# Designing a minibinder for a Eubacteriales HAD family hydrolase

The surface this binder covers on the HAD family hydrolase from Eubacteriales runs from a helix rich in charged side chains to a group of loops bearing prolines and a tryptophan. The binder is a helical protein of 63 residues.

Target sequence: MKKAVIFDLDGTLLDTIEDIADSMNLVLSEANLPTHPVDSYKHFVGNGMPKMVKRALPKQMRDRENIEKFTENMRQTFAKNWDNKTKLYPGIGKALTNLKEQGTKLAILSNKPHSFTLEAYDKYLDKWEFDVVQGWDPDKAPLKPDPKSLLAIADKLKVKQSEVAYVGDSDVDMVTAQNADVFGVGVSWGFRGAQELRENGADEVVDSPYEILKCLNR

Starting binder: SALREFLAELRELAREEGLDPEAIVDAFMDSDLDQGVWMFEASKDPESQRRTVRAILDRLRAQ

The two are predicted to dock like this:
Amino acid sequence: MKKAVIFDLDGTLLDTIEDIADSMNLVLSEANLPTHPVDSYKHFVGNGMPKMVKRALPKQMRDRENIEKFTENMRQTFAKNWDNKTKLYPGIGKALTNLKEQGTKLAILSNKPHSFTLEAYDKYLDKWEFDVVQGWDPDKAPLKPDPKSLLAIADKLKVKQSEVAYVGDSDVDMVTAQNADVFGVGVSWGFRGAQELRENGADEVVDSPYEILKCLNR
Amino acid sequence: SALREFLAELRELAREEGLDPEAIVDAFMDSDLDQGVWMFEASKDPESQRRTVRAILDRLRAQ
Repeated sequence: MKKAVIFDLDGTLLDTIEDIADSMNLVLSEANLPTHPVDSYKHFVGNGMPKMVKRALPKQMRDRENIEKFTENMRQTFAKNWDNKTKLYPGIGKALTNLKEQGTKLAILSNKPHSFTLEAYDKYLDKWEFDVVQGWDPDKAPLKPDPKSLLAIADKLKVKQSEVAYVGDSDVDMVTAQNADVFGVGVSWGFRGAQELRENGADEVVDSPYEILKCLNR
Repeated sequence: SALREFLAELRELAREEGLDPEAIVDAFMDSDLDQGVWMFEASKDPESQRRTVRAILDRLRAQ
């Protein structure tokens, strides 16, 4: 029986695809370059911002100098516009409410810098009163897939590793769960596909947030 | 720009470690570690910035 669920943030709880698309399309249009439908960006993201920028650029403009230039333009534009349309993925709010009602402890573990993790949490997730919210801190909370931060959260929550489900959307999340000897749940609605999640050791892959509740008895 | 400054520090650290700086930058640009640039930009002092760049280099070397 799982007593705690620890979540990745971006690509798991928060859907940022429209703000990514709007920002990149603004960068492209200001440079008189072709823009893309929002759905195209679902195929561009998942491997970091520079690679998303490369995929969005015309083929003849994918040299390092252009990728660096447009990545910086995208970073600056997205920094000002990251939260215009950003929202919870459909069904996440209801799943979090049900988990809280069952007495399940909730935490966030993100590779996003800690101060930015807190900012996003405060804006979108505060009402579910997560027990721990942890982003990247080079001194205290190293990047995934190092299991140290996940294990520290379990300790703070006063739960055993066997009582934790770790929920994420990427290979890094599944490897983190394995390194921590914690049950890994891959979510197929994020930036990576179900097969990649299974190949990287997901114990379960779920297609909707409600299915997370069903993983607690595993 | 913050990305340009970050990459300059990453190159310098790679040289100090005896690594090919351009190979390390290529690895960074192919990685999902761009959150390091945001942390670097948010840091207010050179020591914190150097710690961020080192953490990213360590992750790139582990890949």

At the start, binder helices 1 and 2 lie against target R64 through E72. Helix 3 spans target P50, R75, F116 and P113, and helix 4 reaches target W136 and P145. All structures here, and every gain or loss in binding, are computed and have not been checked by experiment. Each variant is compared with the baseline, meaning the best design up to that point.

## The middle of helix 3

W38F is predicted to be very harmful. Binder W38 rests against target R75, A79 and F116, and with phenylalanine the model finds no reliable binding arrangement. The replacement is still aromatic, but its smaller ring probably cannot cover the same surface.

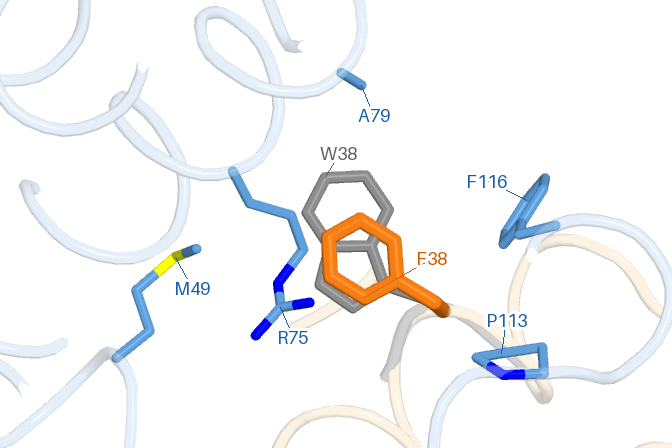
W38F near target M49, R75, A79, P113 and F116, with the old side chain gray, the new one orange and the target's residues blue. Only one of the repeated predictions is pictured each time, with dashes for its possible hydrogen bonds; a bond that most other predictions lack is treated as absent in the text.

## The N-terminus and helix 4

Combining L3R with I56W is predicted to do serious harm. In helix 1, binder L3 lies against target E68, T71 and E72, while I56 in helix 4 touches target W136. The variant has no dependable pose. Arginine might seem a good match for those glutamates, but leucine's nonpolar packing may matter more, or the new tryptophan may be too large. This pair cannot tell us which.

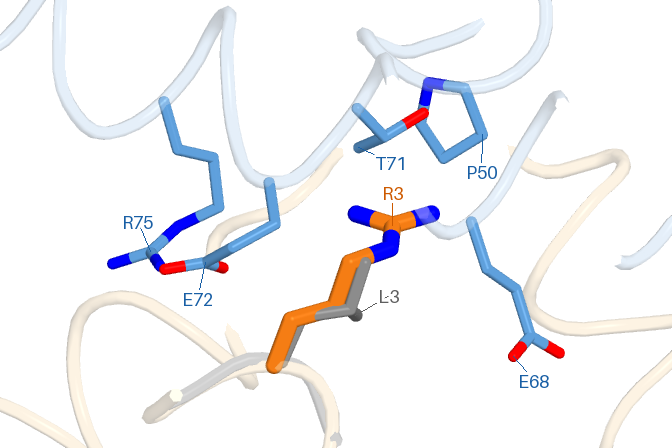
L3R near target E68, T71 and E72, with the variant overlaid on the baseline pose.

A2N is also predicted to be very harmful. Binder A2, at the start of helix 1, only grazes target E72 and R75, so its contacts hardly explain why the binding mode becomes uncertain.

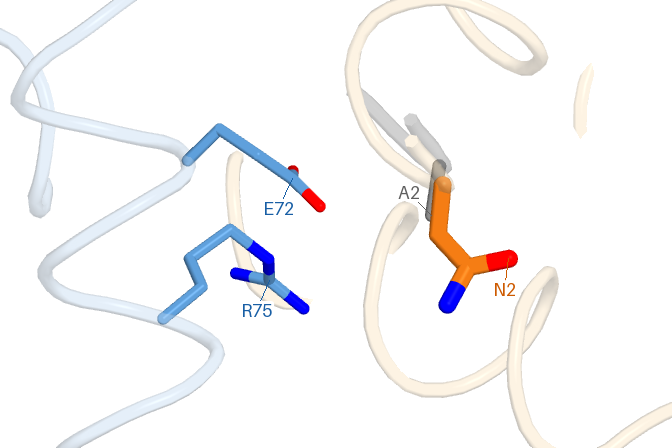
A2N beside target E72 and R75.

The prediction for I56V is harmful. Valine is one carbon shorter than the isoleucine that meets target W136, and the model no longer places the binder with confidence. Helix 4 may need that extra reach to the target's ring.

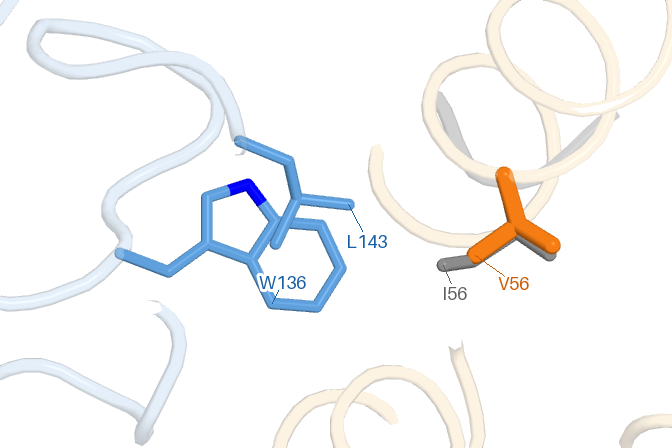
I56V beside target W136 and L143.

## Helix 3 and the charged target helix

D34W together with W38F is predicted to be severely harmful. Binder D34, early in helix 3, sits against target G48, M49 and P50 and hydrogen-bonds to the M49 backbone. Tryptophan's side chain cannot accept that bond, and no trustworthy pose emerges. Since W38F does great damage alone, we learn little about position 34.

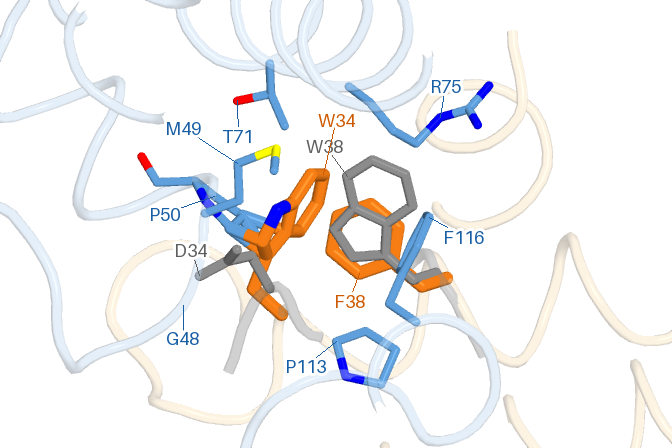
D34W and W38F among target G48, M49, P50, T71, R75, P113 and F116.

For A2Q, the predicted harm is large. Alanine's faint contact with target E72 and R75 again gives way to an uncertain complex. Glutamine suits helices better than asparagine does, so their shared result suggests a problem with a larger polar side chain here, although the contacts do not establish one.

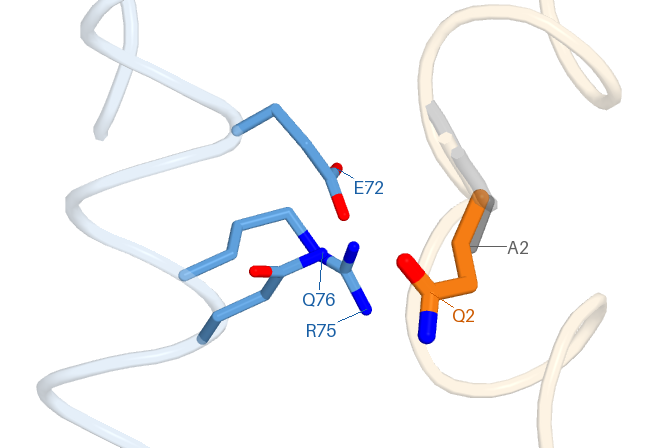
A2Q near target E72, R75 and Q76, superimposed on the baseline pose.

E41N comes out as very harmful in the prediction. Binder E41 in helix 3 forms a salt bridge with target R75, the arginine that binder V37 and W38 also lean on. Asparagine is shorter and neutral, and the variant lacks a convincing pose. The bridge may help hold R75 against its nonpolar neighbours.

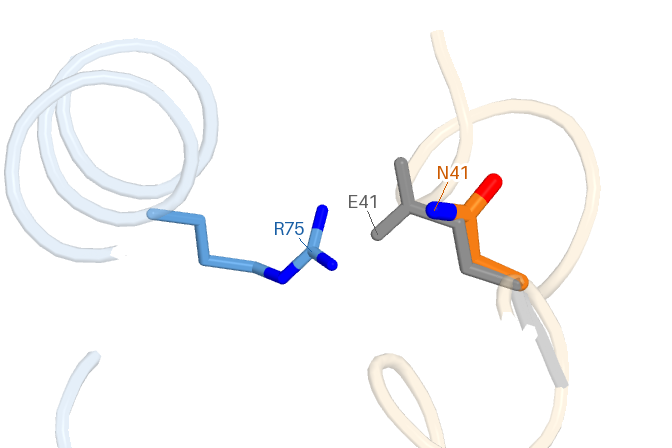
E41N near target R75, with the variant placed on the baseline pose.

Pairing E22K with I56W is predicted to be highly harmful. Binder E22 in helix 2 makes a salt bridge and a backbone hydrogen bond with target R64, and lysine would put like charges together. I56W again adds bulk beside target W136. The binder's placement becomes unreliable, and either change could be responsible.

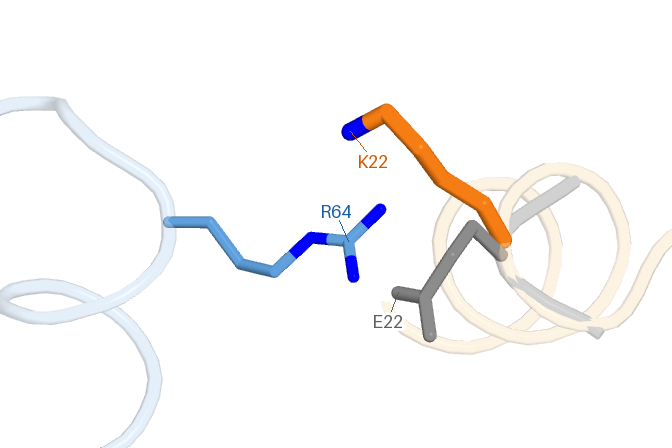
E22K near target R64, overlaid on the baseline pose.

## Helix 3, its preceding loop and the target loops

M39V is predicted to be helpful and becomes part of the baseline. In helix 3, valine touches target P113, W136 and P138 just as methionine does, while binder R51 loses its packing against target D139. The contacts do not account for the gain. Possibly a compact, less flexible side chain settles more easily among those rings.

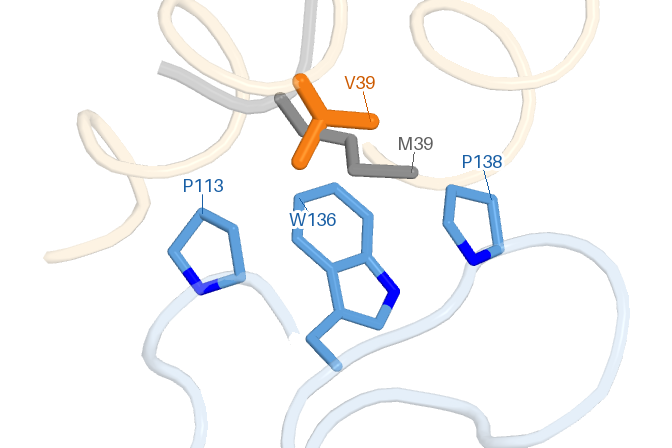
M39V against target P113, W136 and P138.

S31Y is predicted to be harmful. Binder S31, in the loop before helix 3, brushes target N47, G48 and P50. Tyrosine finds no consistent partner, and the binder adopts a different pose, perhaps because the ring does not fit the original one.

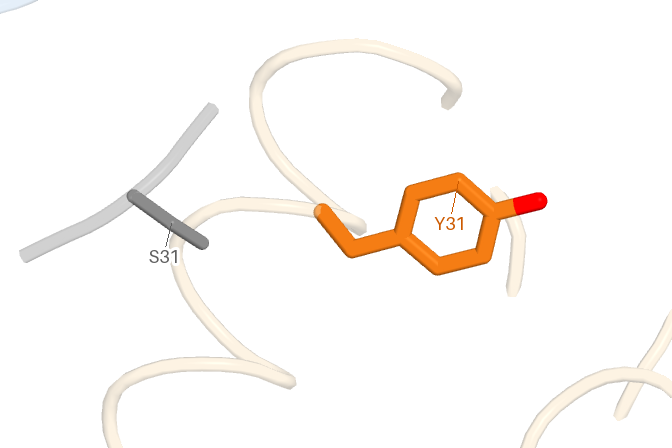
S31Y with the previous binder overlaid on the new pose, where no target residue is near enough to draw.

The model predicts D34M to be helpful, so it joins M39V in the baseline. Aspartate's hydrogen bond to the target M49 backbone goes, and methionine keeps the P50 contact while reaching target T71 and R75. A flexible nonpolar chain plausibly suits this spot better than a carboxylate, which is costly to bury.

The neighbours adjust too. Binder A2 takes over from L3 in making a backbone hydrogen bond with target E72, binder D32 meets target G48, and binder Q35 bonds to the target N111 backbone. Target R64 loses its backbone hydrogen bond with binder E22 and its packing with binder V25.

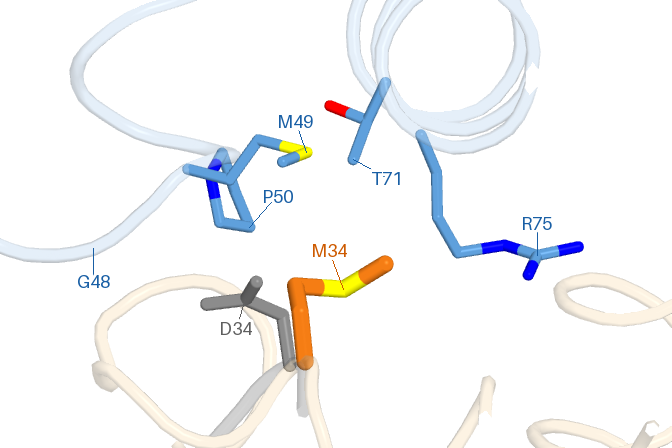
D34M among target G48, M49, P50, T71 and R75.

V39Q is predicted to be strongly harmful. It puts a polar amide where valine meets target P113, W136 and P138, and confidence in the pose is lost. Methionine is similar in length and holds a pose here, so polarity is a likelier cause than size.

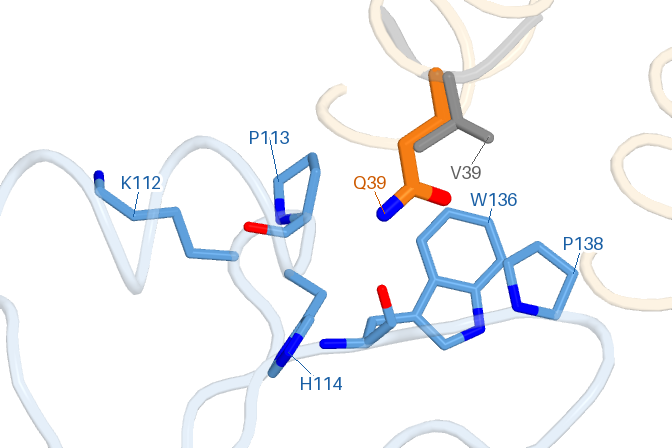
V39Q near target P113, W136 and P138, superimposed on the baseline pose.

Making W38Y and T52A together is predicted to be very harmful. In this baseline, binder W38 contacts target M49, R75, A79 and F116, whereas T52 in helix 4 only skims target W136 and P138. The variant has no well-defined placement. Given W38F, losing tryptophan is the likelier cause, but T52A is not tested alone.

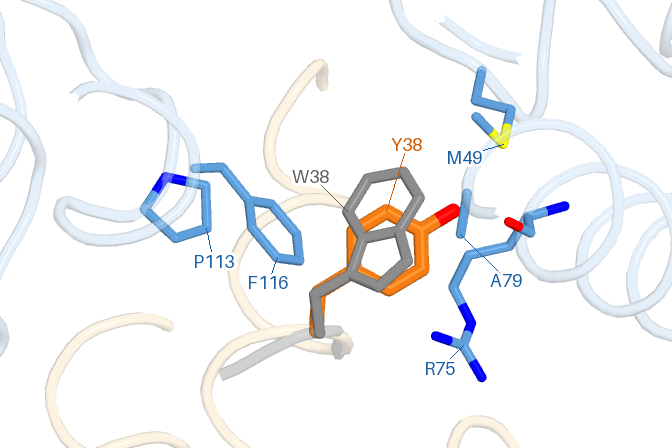
W38Y near target M49, R75, A79, P113 and F116, overlaid on the baseline pose.

## The junction of helices 2 and 3

M29F with Q35V is predicted to be helpful, and both changes enter the baseline. In helix 2, binder M29 touches target P50 and E68, and phenylalanine extends this to R64 and I67. In helix 3, valine gives up binder Q35's hydrogen bond to the target N111 backbone, keeps contact with target P113, W136 and L143, and adds K112.

The backbone hydrogen bonds of binder L3 and E22 return, as does V25's packing on target R64, while binder R59 loses touch with target L143. Better nonpolar coverage is a reasonable explanation, but neither change can take the credit alone.

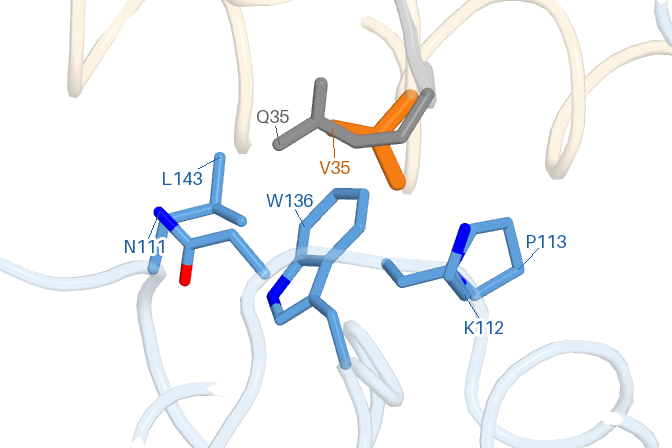
Q35V among target N111, K112, P113, W136 and L143.

Substantial harm is predicted for L33I. This binder loop residue only just reaches target L143, yet isoleucine leaves the complex poorly defined. The contacts offer little explanation, though branching next to the backbone might disturb the turn into helix 3.

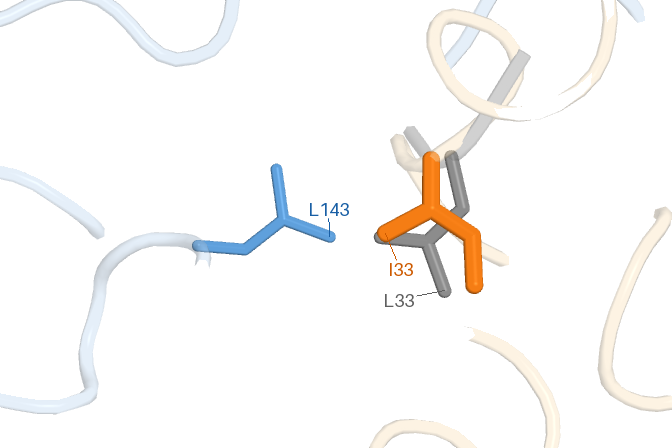
L33I beside target L143.

W38I is predicted to be very harmful. Isoleucine keeps tryptophan's contacts with target R75, P113 and F116 but loses A79. Binder L3 also loses target T71, and binder V35 loses target L143. As with phenylalanine and tyrosine, the side chain seems too small to stand in for tryptophan's broad ring system.

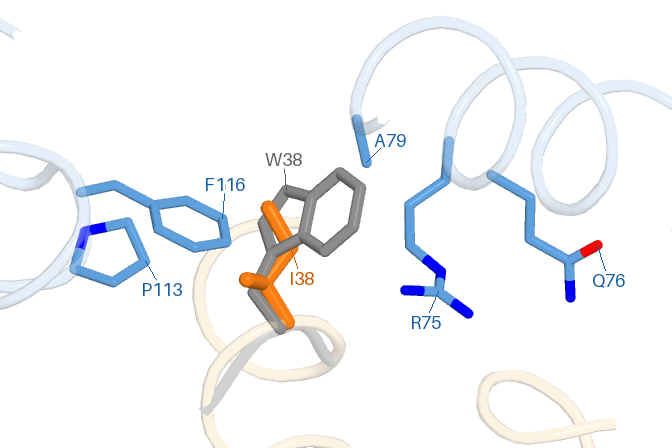
W38I among target R75, Q76, A79, P113 and F116.

## The whole interface

The best design carries M29F, D34M, Q35V and M39V. It is predicted to bind far better than the starting design, with a confidently modelled interface.

Final binder: SALREFLAELRELAREEGLDPEAIVDAFFDSDLMVGVWVFEASKDPESQRRTVRAILDRLRAQ

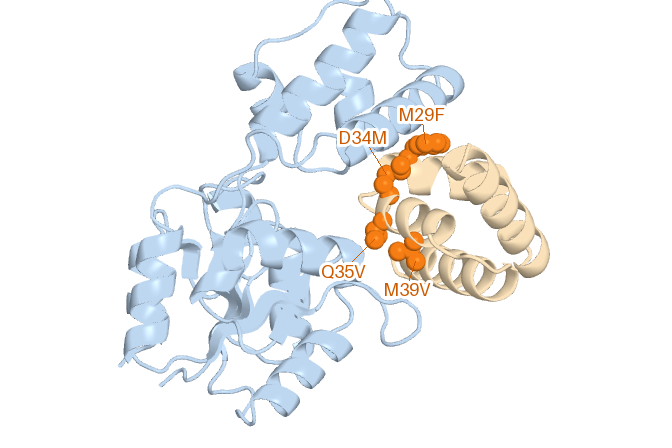
The final complex, with the target pale blue, the binder pale orange and the side chains that differ from the start as orange spheres.

The predictions favor a nonpolar centre built around binder W38, facing target R75, A79, P113 and F116. Beside it, they favor methionine at binder position 34, reaching target P50, T71 and R75, and valine at 39 against target P113, W136 and P138. Binder F29 and V35 are supported as a pair, and I56 is preferred over valine against target W136.

Around that centre, the predictions favor keeping binder E41 opposite target R75. Binder L3 and the acidic E22 facing target R64 are also sensible to retain, though each is changed only alongside I56W. The changes to avoid are smaller side chains at 38, glutamine at 39 and loss of the charge at 41. Light contact is no guarantee of freedom either, since the modelled complex prefers binder A2, S31 and L33 to every replacement tried.